# Minibinder mutations against PTS sugar transporter subunit IIB

Target, bacterial PTS sugar transporter subunit IIB: MDFSLVRVDNRLVHGQIIETWLPFLRATRIIVVNDEVASSFFRETVIRMAVPREVDVLVYGVEEFGLSDNARQNEDGRTIVLFSGLNDIMRAFEDGFRFPSLNIGNLYSDDCTLRCSPSVALAATDIAHIRTLLESGVTVELRSVPSDKPLDVRALLAPGNEQGR

Starting minibinder, 91 residues: EEEEEEEEGLTEEEKRAFRRLRLKLADEALDNPDLSAEELIRRLLRIVFRPDPSNRIFRRAVRFIARIIEALRGGGAEEEVDRMAEELAAA

The predicted pose of the binder on its target:
């Protein structure tokens, strides 16, 4: 069963997610997968205060999520899963988390190797993680908000298109 | 339950404005995890006062800020936030 959105966003849950992605997907659940939030009463509480009451919020540490049956319980596909970076997604992936597609909304790195858009700057380690996901059959798109045109990351990483023979 | 109580008596336009304000306050708090409680209160109150300090949602916004601070420190903050709001309004 597939989630409505699996997304990387450095800010995790913020007003833009709530105002655009939630209504666009008609999402009823947000899962935040982040060790710092899972260990911070303050962050978890303020996130829950910001999200509309009718939307369930679940918070997991990365290992907990990757090994959890909750990663496989998505009865109606109306769940948004949020990670703050690609390293945590790869940790969950190595523990068995599978998804057909990944959205990269906001990802900033001071040691940027490839600047893809105003909201996405990839370090070398990010690029390596993306290549691993692509090799596993995951589609990866850049798209900050639903009104943006999605950009397939393959166009940015390599000319990828083998010559037709 | 708390959202229903805080919105009681507001028009639909006021409810939308208050929801947007709550998002701004939450975003600011989450974006500034290293501020002291006092610094965070001052920062959040300036957000509330900038559009219209006399509007009907002000008292509700002060209570929302108090809930954020309670989450930060583990204890009640309503009187402190009220006092600081009065100080800011007098300036």
């Amino acid at each position: 069963m597939d989630f409505s959105l699996v997304r990387v966003d450095n800010r995790l849950v913020h007003g833009q997610i709530i105002e655009t992605w939630l209504p666009f997907l008609r999402a009823t659940r947000i899962i935040v997968v982040n060790d710092e939030v899972a260990s911070s009463f303050f962050r978890e509480t303020v996130i829950r205060m910001a999200v509309p009451r009718e939307v369930d919020v679940l918070v997991y540490g990365v290992e907990e999520f990757g090994l959890s049956d909750n990663a496989r319980q998505n009865e109606d596909g109306r769940t948004i899963v949020l990670f703050s970076g690609l390293n945590d997604i790869m940790r969950a992936f190595e523990d068995g988390f599978r998804f057909p597609s990944l959205n990269i909304g906001n990802l900033y790195s001071d040691d940027c190797t490839l600047r893809c858009s105003p909201s996405v700057a990839l370090a070398a380690t990010d690029i390596a993680h993306i290549r691993t996901l692509l090799e596993s059959g995951v589609t990866v798109e850049l798209r900050s908000v639903p009104s943006d045109k999605p950009l397939d990351v393959r166009a940015l990483l390599a000319p990828g298109n083998e010559q037709g023979r | 339950e708390e959202e229903e109580e805080e919105e009681e008596g507001l028009t639909e336009e006021e409810k939308r404005a208050f929801r947007r304000l709550r998002l701004k306050l939450a975003d600011e708090a989450l974006d500034n995890p290293d501020l002291s409680a006092e610094e965070l209160i001052r920062r959040l109150l300036r957000i509330v006062f900038r559009p219209d300090p006399s509007n009907r949602i002000f008292r509700r916004a002060v209570r929302f800020i108090a809930r954020i601070i309670e989450a930060l420190r583990g204890g009640g903050a309503e009187e402190e936030v009220d006092r600081m709001a009065e100080e800011l309004a007098a300036a």

The site on the target combined a largely hydrophobic helical surface (Phe41, Phe42, Arg43, Thr45, Val46, Ile47, Met49, Ala50) with helical Gly15, Ile18 and Glu19 and the loop residues Arg11, Val13, His14 and Arg53. The binder met it mainly with helices 2 and 4. All structures and binding effects here were computed, and none was measured.

Each candidate was made from the current lead, initially the starting design, and compared with it. Mutations always refer to the binder.

## The Phe42 patch and the His14 region

With L72D, the predicted complex seemed far more loosely bound. Leu72, in binder helix 4, had rested against target Phe42, and the variant could not be placed reliably. A short, charged carboxylate was probably a poor substitute for a hydrocarbon side chain beside an aromatic ring.

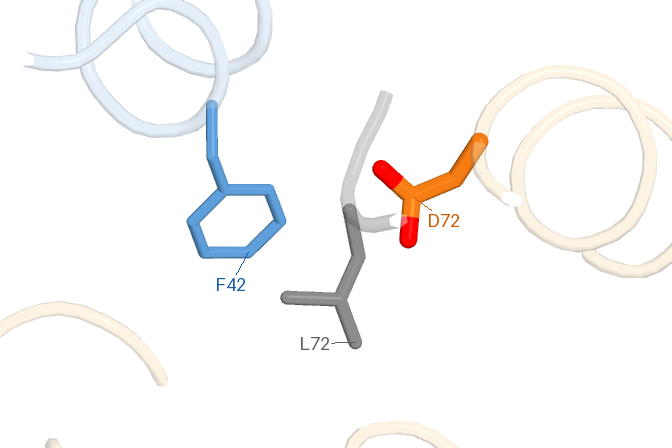
L72D beside target Phe42, with the variant laid onto the lead's pose (old side chain gray, new one orange, target residues blue). Throughout, dashed lines are the polar contacts of just the one model drawn; the discussion ignores those that don't recur across predictions.

Upon D27M/L40E, the complex was predicted to form much less readily, and its geometry became uncertain. Asp27 in helix 2 had lain against target His14 and hydrogen-bonded to the backbone of Gly15, while Leu40 in helix 3 only grazed target Phe42. Methionine was unlikely to preserve that bond, but the new charge at position 40 could also have contributed.

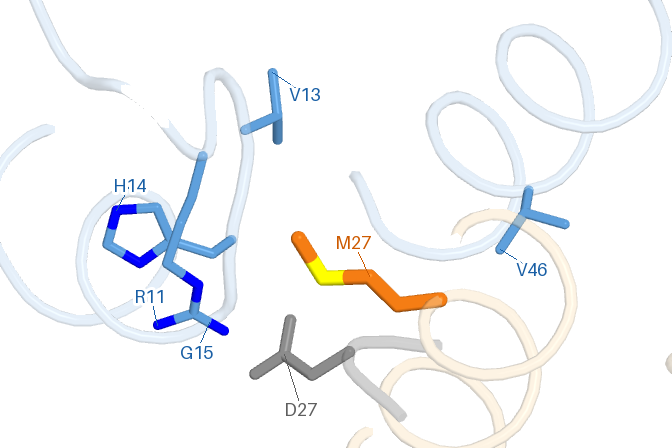
D27M laid onto the lead's pose, with target Arg11, His14 and Gly15.

Relative to the current lead, A71V/L72V seemed to strongly disfavor complex formation in the model, leaving no dependable pose. These helix 4 neighbors had contacted target Thr45 and Phe42, respectively. Valine added bulk at 71, shortened the reach at 72 and generally suits helices less well, so staying hydrophobic was evidently not enough for this pair.

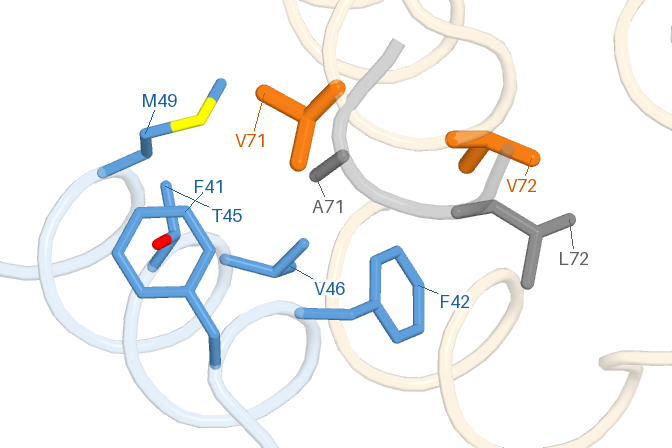
A71V/L72V near target Phe42 and Thr45.

## Helix 2 and the flanks of the interface

The L23R variant was predicted to bind much less strongly than the current lead. Leu23 in helix 2 had touched target Ile18, Glu19 and Ala50. Arginine kept the first two and formed a salt bridge with Glu19. Elsewhere, binder Ile68 gained contact with target Val46, but binder Asp31 lost its salt bridge to target Arg11. The new ion pair apparently did not make up for that loss and for a charge beside hydrophobic Ile18.

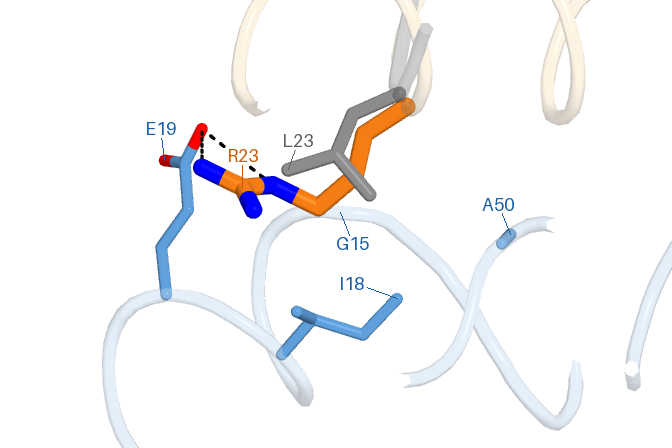
L23R among target Gly15, Ile18, Glu19 and Ala50.

The L23G/D27N change sharply decreased the binder's predicted affinity, and no clear binding mode emerged. Glycine removed the side chain that had covered target Ile18 and likely loosened helix 2. Asparagine kept the shape of Asp27 but not its charge, which may have mattered near target His14 and Gly15. The two effects could not be separated.

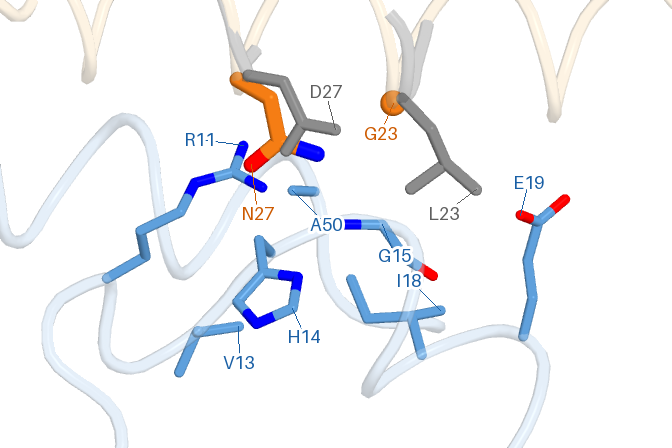
L23G/D27N laid onto the lead's pose, with target His14, Gly15, Ile18 and Glu19.

Judged against the current lead, E3F/D27L conferred greatly diminished predicted binding, with no trustworthy placement. Glu3 in helix 1 had only brushed target Arg53. Leucine at 27 had no polar group to bond with the target's Gly15 backbone, making it the likelier cause, though it was not tested alone.

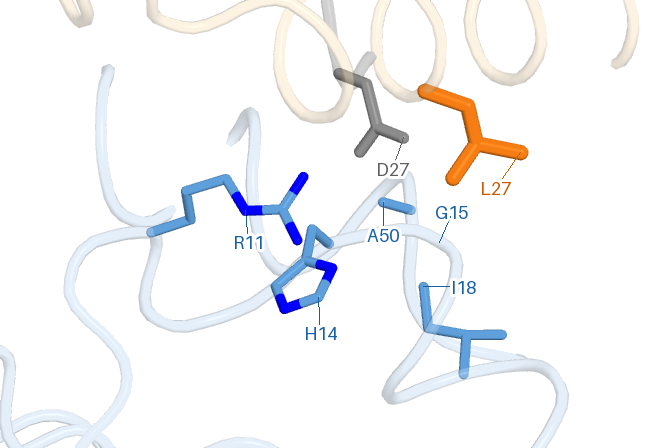
D27L near target Arg11, His14 and Gly15.

With P33L/L72R, the modelled complex seemed much more loosely bound and had no well-defined arrangement. Pro33, in the loop after helix 2, had made only marginal contact with target Arg43. Arginine again put a charge where Leu72 had met target Phe42, although replacing the proline might also have altered the loop.

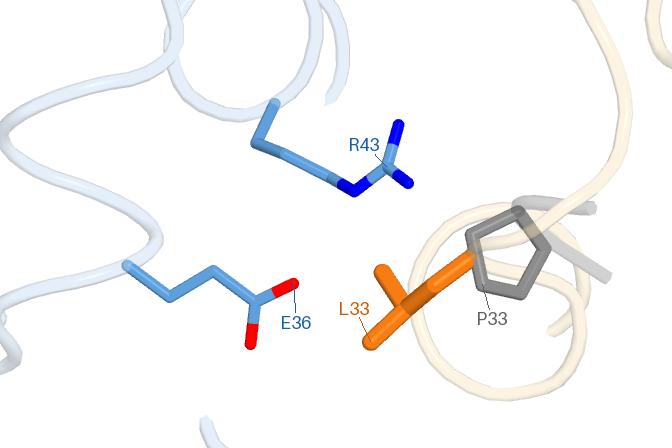
P33L near target Glu36 and Arg43.

Upon R67Y, the complex was expected to form far less readily. Arg67 in helix 4 had lain against target Met49, and the tyrosine variant could not be docked with certainty. Arginine's long, flexible side chain may have followed the methionine in a way that a rigid ring could not.

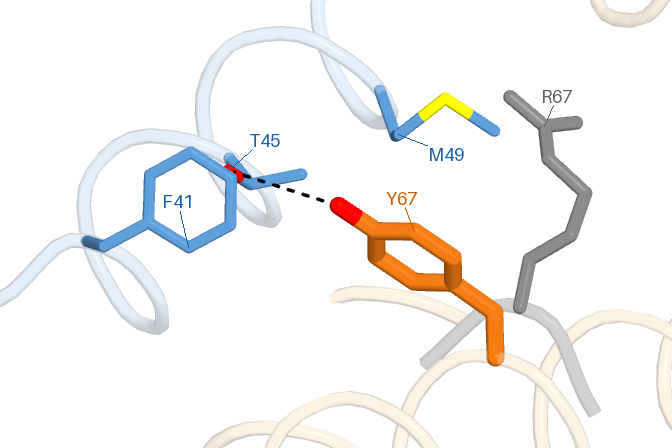
R67Y near target Phe41, Thr45 and Met49.

Relative to the current lead, R22K/L40Q was predicted to weigh heavily against complex formation, and the pose was unresolved. Arg22 in helix 2 had no persistent target contact, and Leu40 only skimmed target Phe42, so the contacts did not explain the result. A polar residue at 40 may have disturbed the binder's own packing.

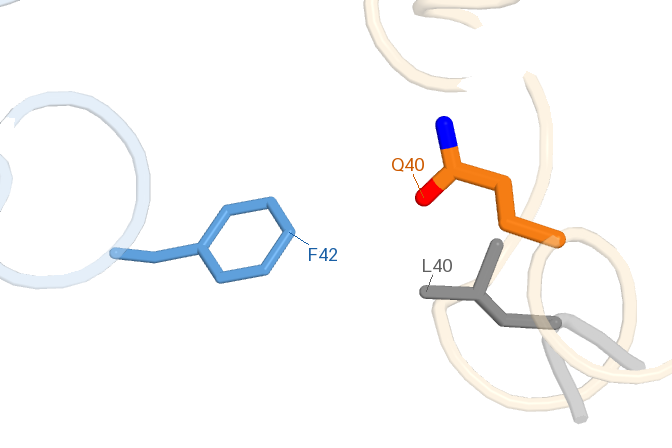
L40Q laid onto the lead's pose, beside target Phe42.

The L23G/L30D variant bound far less strongly in the prediction and found no reliable position. Leu30 in helix 2 had nestled against target Arg43, Val46 and Ile47. Aspartate offered a charge to a mostly nonpolar patch, while glycine gave up the packing on target Ile18. Either loss could have been responsible.

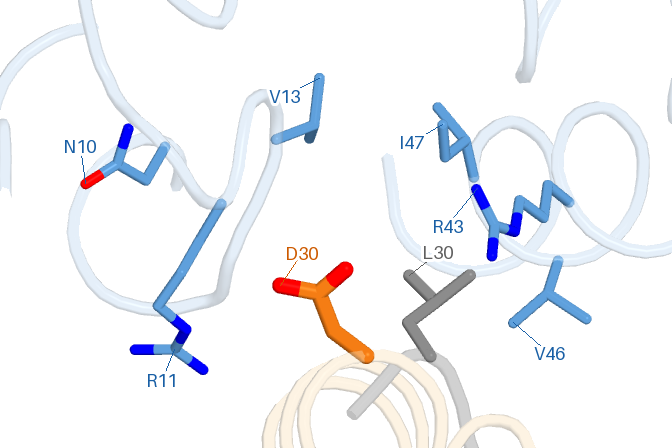
L30D laid onto the lead's pose, with target Arg43, Val46 and Ile47.

## Around Met49, Ala50 and the adjacent rim

F64I greatly decreased predicted affinity for the target. Phe64 in helix 4 had packed against target Met49, and with isoleucine the docking became uncertain. Aromatic rings pair well with methionine, and a smaller branched side chain probably could not supply the same broad face.

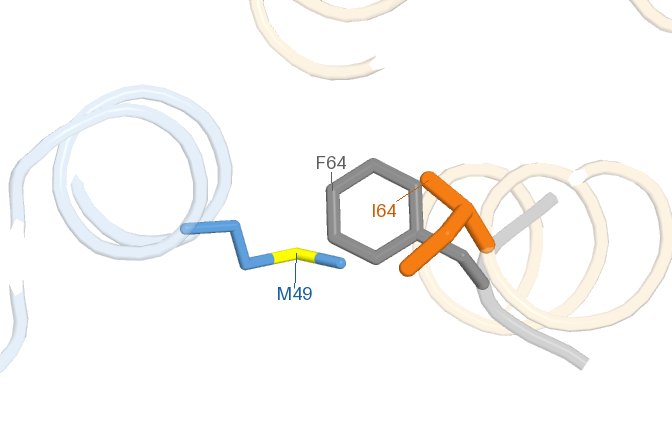
F64I beside target Met49.

Judged against the current lead, A26F gave much poorer computed binding and no credible pose. Ala26 in helix 2 had sat directly against target Ala50. Contact between two alanines implies a close approach of the helices, which likely left no room for a phenyl ring.

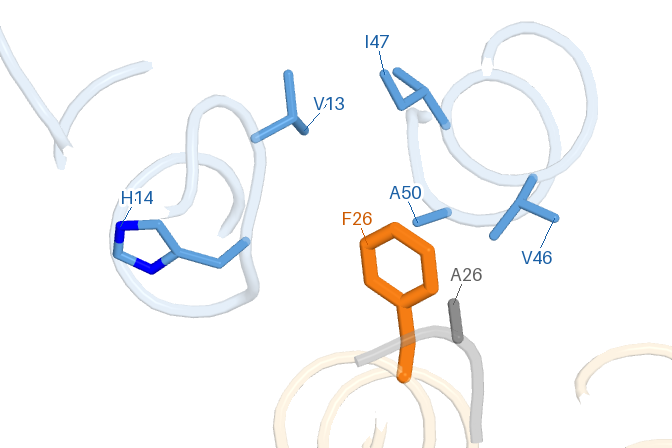
A26F near target Val46, Ile47 and Ala50.

With E3R/P33L, the predicted complex seemed far looser, and its arrangement was unclear. Both original residues had been peripheral, Glu3 by target Arg53 and Pro33 by target Arg43, so lost contacts explained little. Repulsion between the new arginine and target Arg53 was possible, as was a change in the loop without its proline.

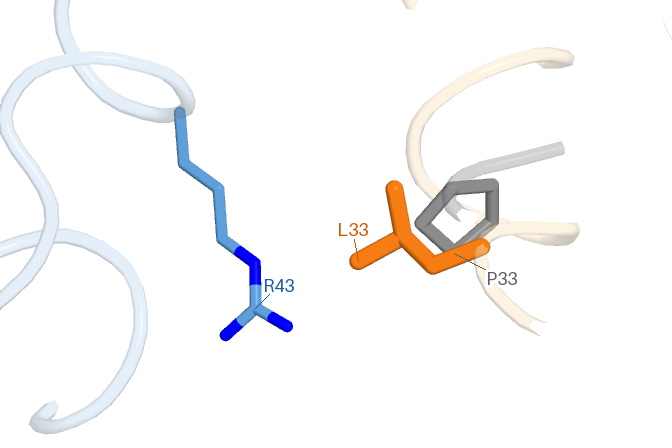
P33L beside target Arg43.

Upon F64M/R67Y, the modelled complex formed much less readily and lacked a settled pose. Both helix 4 residues had packed on target Met49. Since R67Y alone had already caused a large drop, this candidate showed only that methionine at 64 did not rescue it.

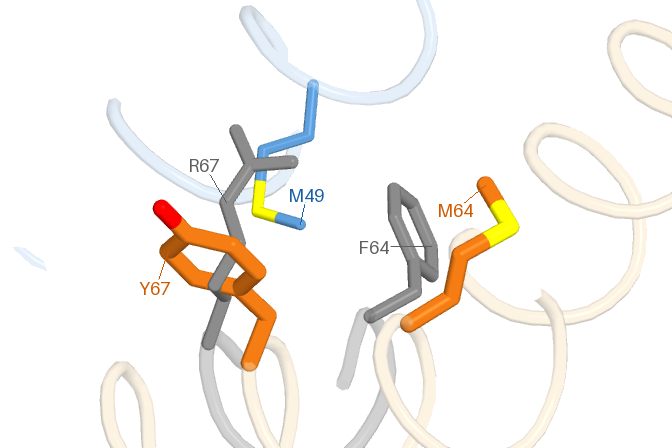
F64M/R67Y around target Met49.

## The Ile18 contact, the N-terminus and helix 4

Relative to the current lead, L23I was predicted to favor complex formation, and it became the new lead. Isoleucine kept the contacts with target Ile18 and Glu19 and gave up the one with Ala50. Arginine had done the same, so the Ala50 contact did not decide the outcome. An uncharged, branched side chain may simply have fitted well against Ile18, although no new contact accounted for the gain.

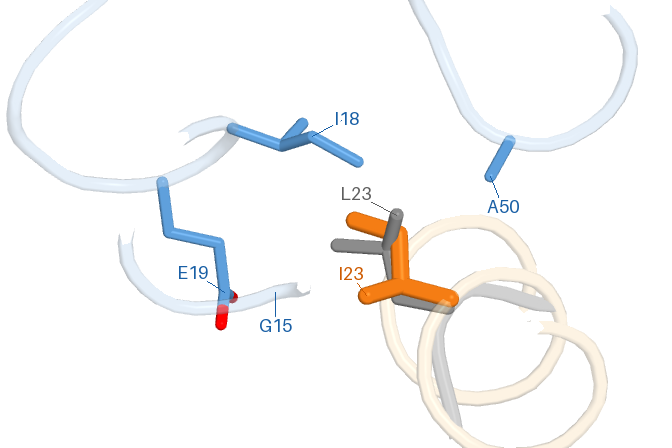
L23I among target Gly15, Ile18, Glu19 and Ala50.

The E1S/E3D variant was predicted to bind more strongly than the L23I lead and replaced it, carrying all three mutations forward. In that lead, Glu1 had only grazed target Arg53, and Ser1 did likewise. Glu3 had brushed target Met49, whereas Asp3 made no lasting contact. Further away, binder Ala71 gained packing on target Phe42. The shorter side chains may have let the binder settle differently, but neither mutation could be credited alone.

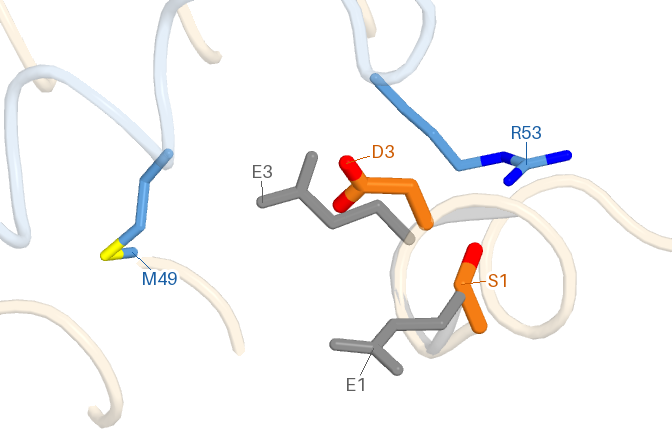
E1S/E3D near target Met49 and Arg53.

R67V steeply decreased predicted affinity compared with the E1S/E3D/L23I lead and was not kept. Valine lost the contact Arg67 had made with target Met49 and only just reached Val46. Together with the tyrosine result, this suggested that the position needed both length and flexibility.

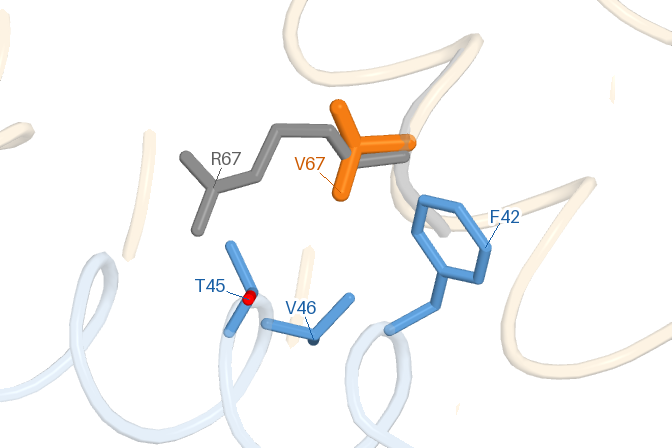
R67V, with the previous binder laid onto the new pose, near target Phe42, Thr45 and Val46.

## The overall best design

The best design carried E1S/E3D/L23I: SEDEEEEEGLTEEEKRAFRRLRIKLADEALDNPDLSAEELIRRLLRIVFRPDPSNRIFRRAVRFIARIIEALRGGGAEEEVDRMAEELAAA

Its predicted binding was far better than that of the starting design, and its interface was modelled with confidence. It retained the main packing of helices 2 and 4. It also showed two salt bridges absent at the start, from binder Glu4 to target Arg53 and from binder Asp27 to target Arg11.

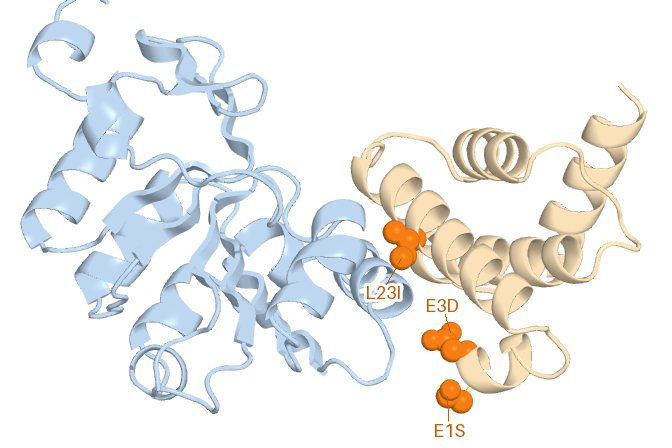
The whole final complex, with the target pale blue, the binder pale orange and side chains that differ from the start as orange spheres.

## What the target wants

On binder helix 2, the predictions favored a branched hydrophobic residue at 23 against target Ile18, with isoleucine ahead of leucine, and a small one at 26 opposite target Ala50. They also supported keeping Leu30 on target Val46 and Ile47, and Asp27 and Asp31 by target Arg11, with Asp27 bonded to the Gly15 backbone. Positions 27 and 30 were changed only in pairs, and 31 was never varied.

On helix 4, they favored aromatic Phe64 and long, flexible Arg67 around target Met49, with Ile68, Ala71 and Leu72 covering target Phe42. Ile68 was untested, and Ala71 was changed only alongside Leu72. At the N-terminus, the shorter Ser1 and Asp3 were preferred as a pair.

The predictions argued against charge at 23 or 72, bulk at 26, and smaller or stiffer replacements facing Met49. Every candidate that changed Pro33 or Leu40 also fared poorly, so slight contact with the target did not make a position safe to mutate.